Student: The target is a nuclear transport factor 2 family protein from Bacteroidota.

Target sequence: MKKLFTILFLSITTIALAQTDHEQIKTTINQVFDGMRKNDTTLIRQVLYPSCFLKSIIKDKNGEVKLQEDPISGWLKSVGTKREGVVLDERLTAYDIKIDGEMAIAWTPYEFYINDKFNHCGVDVFTLIKTDKGWKIAGIVDTRRKENCK

Starting minibinder: SEEYAELFLEEVDFAGSYEPDTAEEFAEIAQQAYEKWQQALAEGDEEAAEKYRRLYYRYLIYSLAVIAYFYYKDDPEKLAQLTAIGAVLYELLQ

Tutor: The structures here are modeled, so every effect on binding is a prediction rather than a measurement.

Student: What happens when the binder gets Y to N at position 18 and R to H at position 58?

Tutor: Y18, in a loop, rests against the target's F112 and I114 and makes a backbone hydrogen bond to R144. R58, in helix 3, forms a salt bridge with target E84. Computed binding goes down sharply. The mutant has no reliable docked position; losing the ring, the charge pair or both may be responsible.

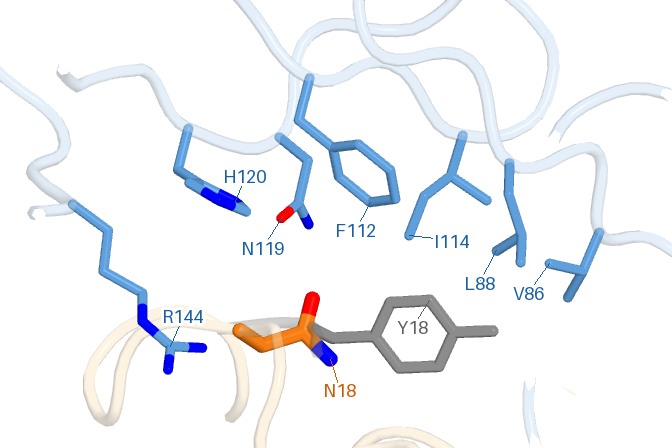
Y to N at binder position 18, near target F112, I114 and R144, with the old side chain gray, the new one orange and target residues blue. In every panel, a dashed line is a polar contact in that particular model; the text follows the consensus of the predictions, so the two can differ.

Student: How about F to S at position 14 with R to Y at position 58?

Tutor: F14, in helix 1, lies against the target's S78, R83 and L88, while R58 pairs with target E84. Predicted binding is weaker than for the start. New contacts are uncertain, but serine probably cannot fill the ring's space, and tyrosine lacks arginine's charge.

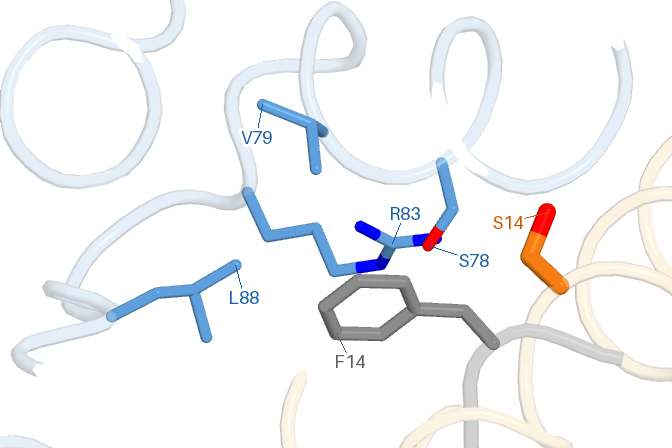
F to S at position 14, with target S78, V79, R83 and L88.

Student: And E to Q at position 10 with F to Q at position 14?

Tutor: E10, in helix 1, makes a salt bridge to target K77, beside the patch F14 covers. This mutant is expected to be a much weaker binder. Its placement is unresolved, though giving up both a charge pair and a nonpolar ring could explain the drop.

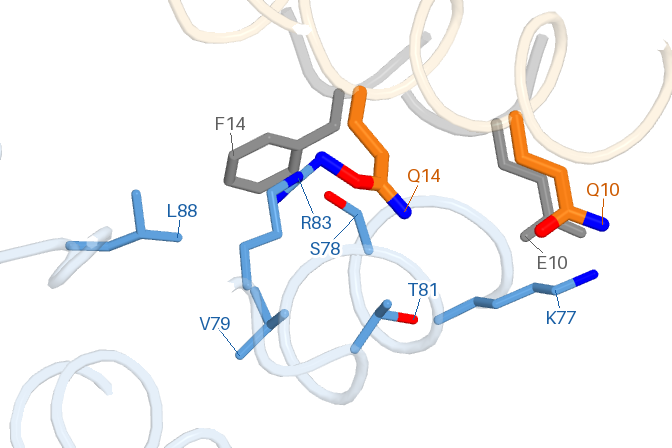
E to Q at position 10 and F to Q at position 14, near target K77, S78, R83 and L88.

Student: What about F to W at position 14 and S to D at position 17?

Tutor: F14 sits on target S78, R83 and L88; S17, ending helix 1, only grazes target F112, N119, H120 and R144. The pair is predicted to be very damaging. No dependable complex emerges. Tryptophan may be too bulky, or aspartate may be costly to shield from water.

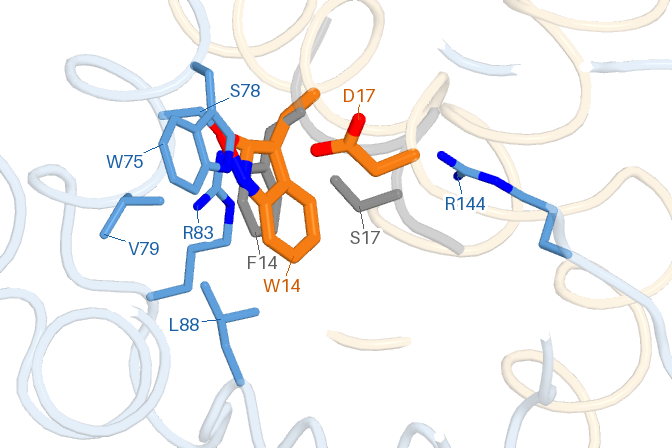
F to W at position 14 and S to D at position 17, near target W75, R83, L88 and R144.

Student: Suppose the mutations are E to T at position 19 and F to V at position 26.

Tutor: The loop residue E19 touches target H120 and K146 and forms a salt bridge with R144. F26, in helix 2, leans on target I114. Predicted binding is far weaker. The bound arrangement is unclear, but both shorter side chains might fail to reach their partners.

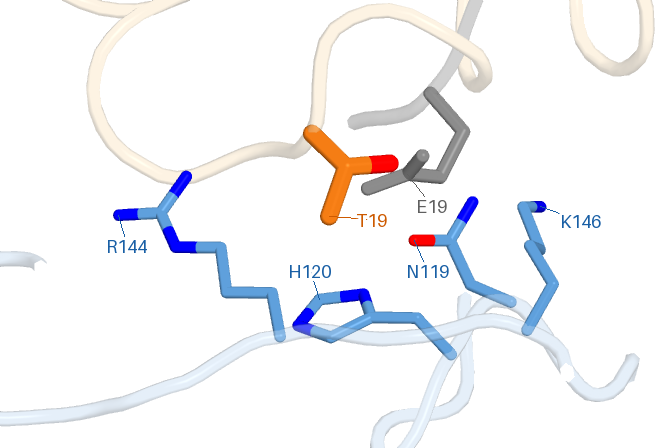
E to T at position 19, with target N119, H120, R144 and K146.

Student: What does Y to W at position 62 do alone?

Tutor: Y62, in helix 3, lies against target R83 and V86 and hydrogen-bonds to the backbone of E84. Computed binding falls steeply. Without a trustworthy pose I can only infer why: tryptophan lacks the hydroxyl, and its larger ring system may not fit this target loop.

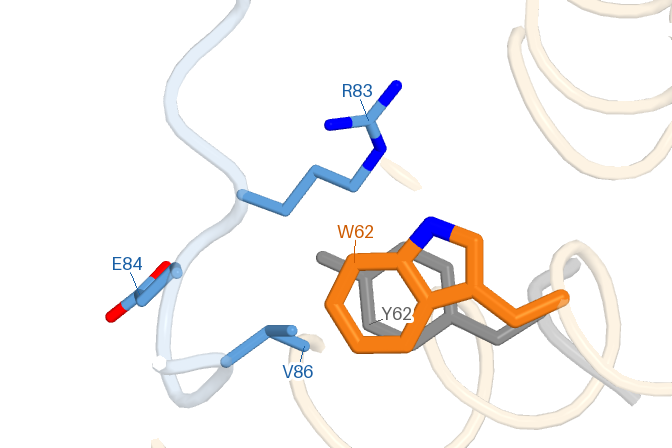
Y to W at position 62, with target R83, E84 and V86.

Student: How does S to Q at position 17 fare with Q to E at position 32?

Tutor: S17 only brushes the target, and Q32, in helix 2, has no lasting contact. Both are predicted to be tolerated, with no clear gain, so the start remains the best design so far. Q17 makes a backbone hydrogen bond to target R144, which needs no particular side chain, and E32 stays unengaged.

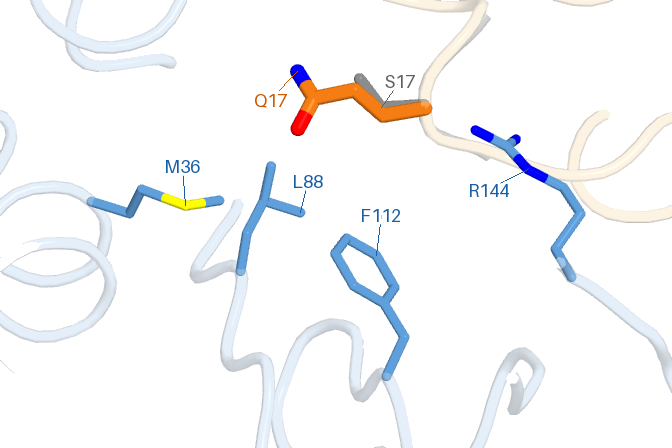
S to Q at position 17, near target L88, F112 and R144.

Student: What about E to Y at position 25?

Tutor: E25, in helix 2, hardly reaches target K117. Computed binding goes up greatly, making this the best design so far. Y25 settles against target I114 and K117, and binder E19 gains contact with target N119. The ring probably covers isoleucine and the carbon stretch of lysine better than glutamate can.

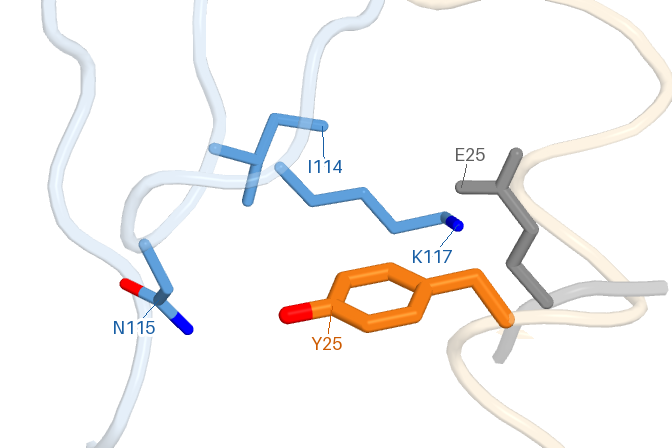
E to Y at position 25, with target I114, N115 and K117.

Student: Keeping Y25, what follows from Y to D at position 18 and Y to H at position 59?

Tutor: Y18 covers target F112 and I114. Y59, in helix 3, rests on target G85 and hydrogen-bonds to its backbone. The mutant is expected to bind much more weakly and cannot be placed with confidence. Aspartate likely suits the nonpolar patch poorly, and histidine may not span the distance to G85.

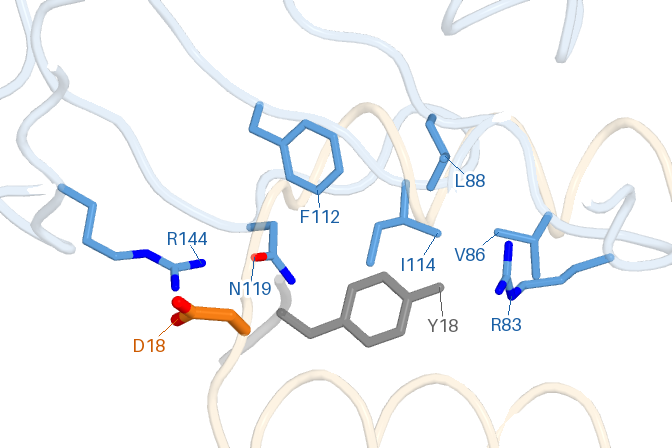
Y to D at position 18, laid onto the earlier design's pose, near target L88, F112 and I114.

Student: And F to E at position 14 with R to S at position 58?

Tutor: F14 contacts target S78, R83 and L88, and R58 pairs with target E84. Predicted binding is much weaker. E14 still meets S78 and R83 but loses L88, which binder Y18 now touches, and S58 scarcely reaches E84. A charge in place of the ring is a plausible cause, though neither mutation is isolated.

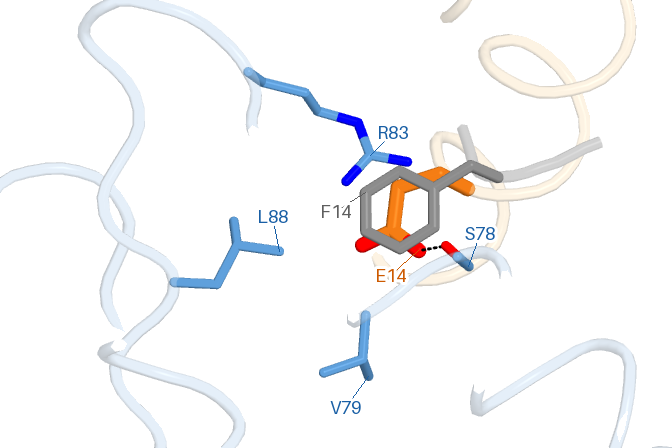
F to E at position 14, with target S78, V79, R83 and L88.

Student: What does E to Q at position 19 do?

Tutor: Here E19 lies along target N119, H120 and K146, with a salt bridge to R144. The mutation is predicted to be highly damaging. Q19 keeps the packing but loses the bridge, and binder S17 and Y18 lose backbone hydrogen bonds to R144. In this design, the charge seems to hold that arginine against the binder.

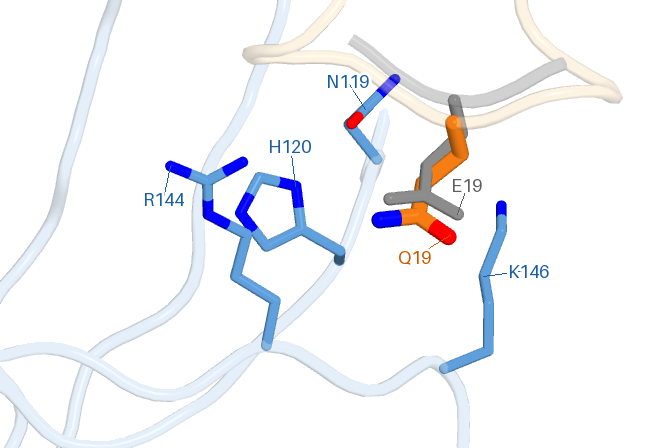
E to Q at position 19, with target N119, H120, R144 and K146.

Student: How about S to Y at position 17 with R to S at position 58?

Tutor: S17 has a backbone hydrogen bond to target R144, and R58 its salt bridge to target E84. Predicted binding is stronger, and both mutations join the best design so far. Y17 keeps the backbone bond and lies against target W75. Binder Y18 reaches target L88, and binder Y59 hydrogen-bonds to target N115. S58 only skims E84, so the added aromatic contact may outweigh the lost bridge, but the separate effects are unknown.

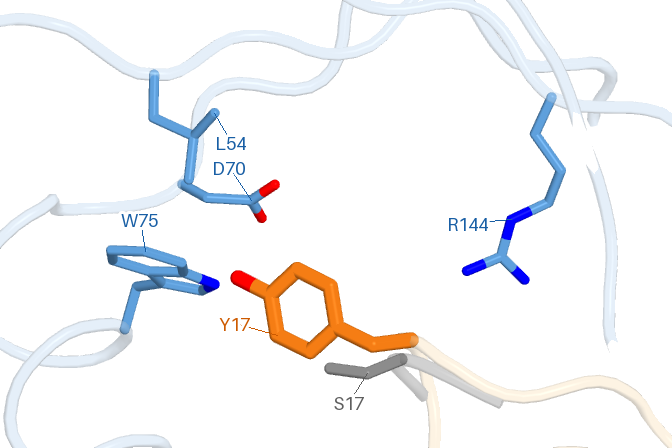
S to Y at position 17, with target L54, D70, W75 and R144.

Student: From there, what about G to K at position 16 and I to L at position 29?

Tutor: G16, in helix 1, offers a backbone hydrogen bond to target R144; I29, in helix 2, has no steady partner. The pair is predicted to be advantageous and is carried forward. K16 retains the bond and adds a salt bridge to target D70, while L29 lightly touches target N115. Binder Y17 now hydrogen-bonds to D70, and binder F26 meets target V86. Meanwhile binder E19 loses its bridge to R144, and binder Y59 loses V86 and N115. The new pairing around D70 may drive the gain, though L29 could contribute.

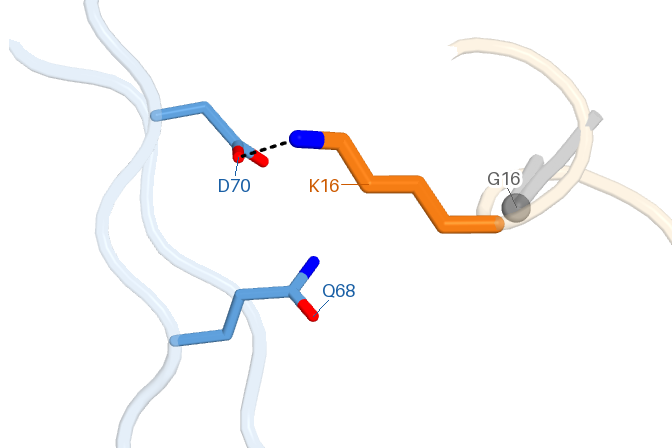
G to K at position 16, with target Q68 and D70.

Student: What happens with E to D at position 19?

Tutor: E19 now just rests on target N119, H120 and K146. Computed binding is about unchanged, so E19 stays. D19 touches N119 and K146, with a backbone hydrogen bond to the former and a salt bridge to the latter, perhaps offsetting the lost H120 contact.

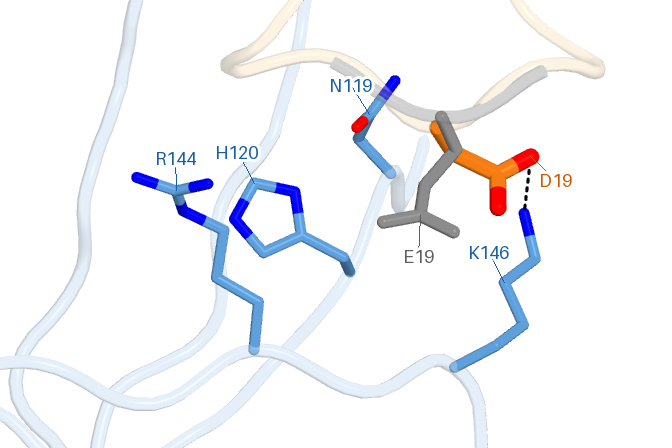
E to D at position 19, with target N119, H120, R144 and K146.

Student: And F to N at position 26 with R to E at position 54?

Tutor: F26 covers target V86 and I114, and R54, in helix 3, forms a salt bridge with target E84. This mutant is expected to be a far weaker binder. Neither new residue keeps a steady contact. Asparagine probably leaves the nonpolar patch uncovered, and glutamate may repel E84.

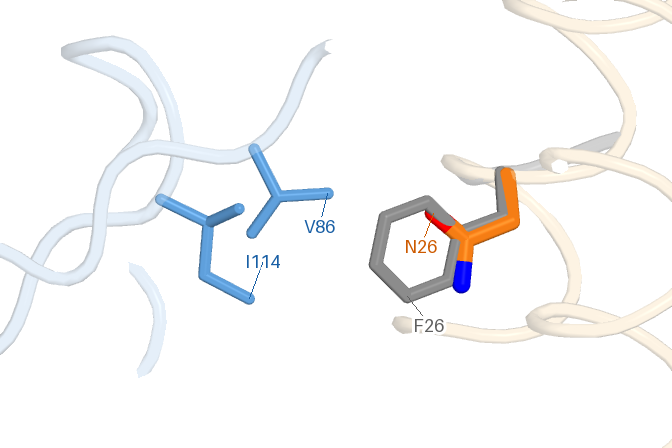
F to N at position 26, with target V86 and I114.

Student: What about Y to F at position 25?

Tutor: Y25 sits against target I114 and K117. Predicted binding holds roughly level, and Y25 is retained. F25 touches the same residues, suggesting that the ring matters more than the hydroxyl.

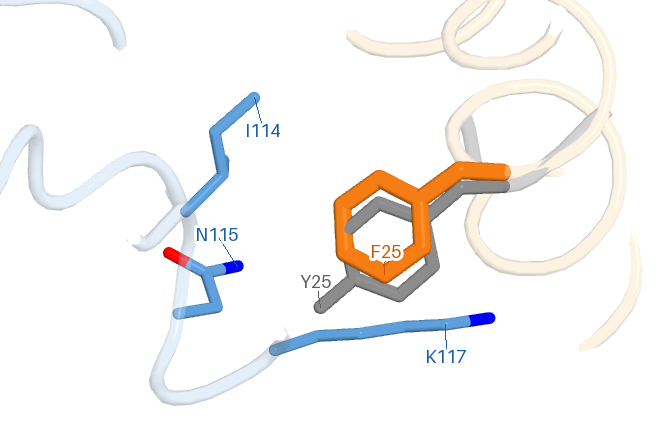
Y to F at position 25, with target I114, N115 and K117.

Student: How do E to M at position 10 and E to M at position 19 fare?

Tutor: E10 pairs with target K77, and E19 lies on target N119, H120 and K146. The mutations are predicted to be tolerated, without an advantage, and are not kept. M10 contacts target K77 and T81, perhaps replacing charge attraction with packing. M19 keeps glutamate's neighbors. Losing this charge may cost little here, unlike with glutamine earlier, because the R144 bridge is already absent.

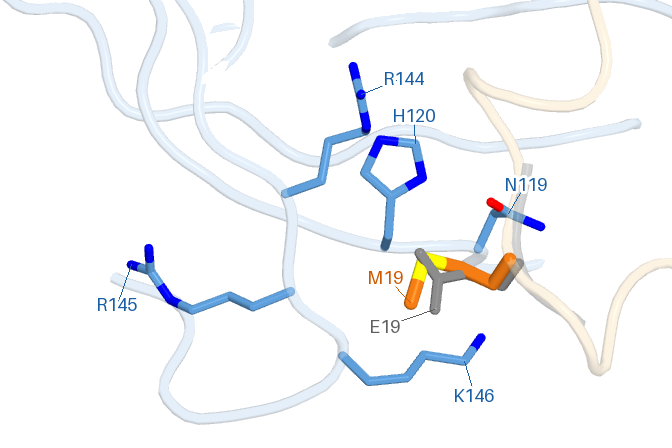
E to M at position 19, near target N119, H120, R144 and K146.

Student: Which design is best overall?

Tutor: The one combining E to Y at position 25, S to Y at position 17, R to S at position 58, G to K at position 16 and I to L at position 29. Its predicted binding is far stronger than the start's, and its interface is modeled with confidence.

Final design: SEEYAELFLEEVDFAKYYEPDTAEYFAELAQQAYEKWQQALAEGDEEAAEKYRRLYYSYLIYSLAVIAYFYYKDDPEKLAQLTAIGAVLYELLQ

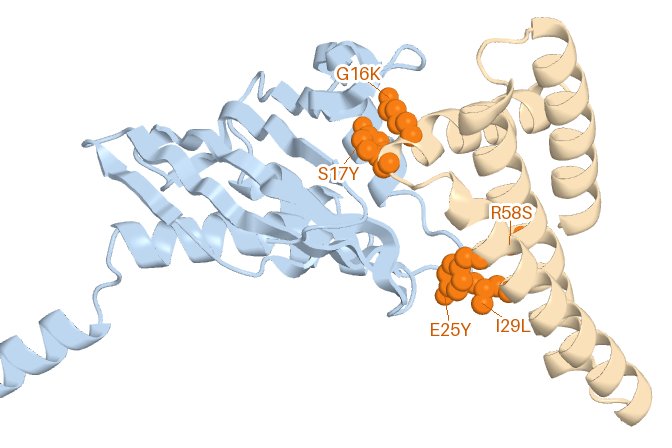
The whole final complex, with the target pale blue, the binder pale orange and side chains that differ from the start as orange spheres.

Student: So what does this target want from a binder?

Tutor: The predictions favor aromatic rings over its nonpolar patches: binder F14 by target L88, Y18 on target F112 and I114, F26 on target V86 and I114, and Y17 on target W75. The clearest case is binder position 25, where tyrosine or phenylalanine covers target I114 and K117. Binder Y59 and Y62 add hydrogen bonds to the target backbone at G85 and E84.

Around these, the favored design matches charges: binder K16 with target D70, R54 with target E84, E11 with target R83, and D21 with target K146. It also keeps backbone hydrogen bonds to target R144. Binder position 19 appears to need its acid while it bridges to R144, and otherwise accepts aspartate or methionine.

The predictions argue against tryptophan at binder position 62. They also disfavor small or polar replacements at positions 14, 18 and 26, tryptophan at 14, and an acid facing target E84, although those warnings come from paired mutations and are less certain.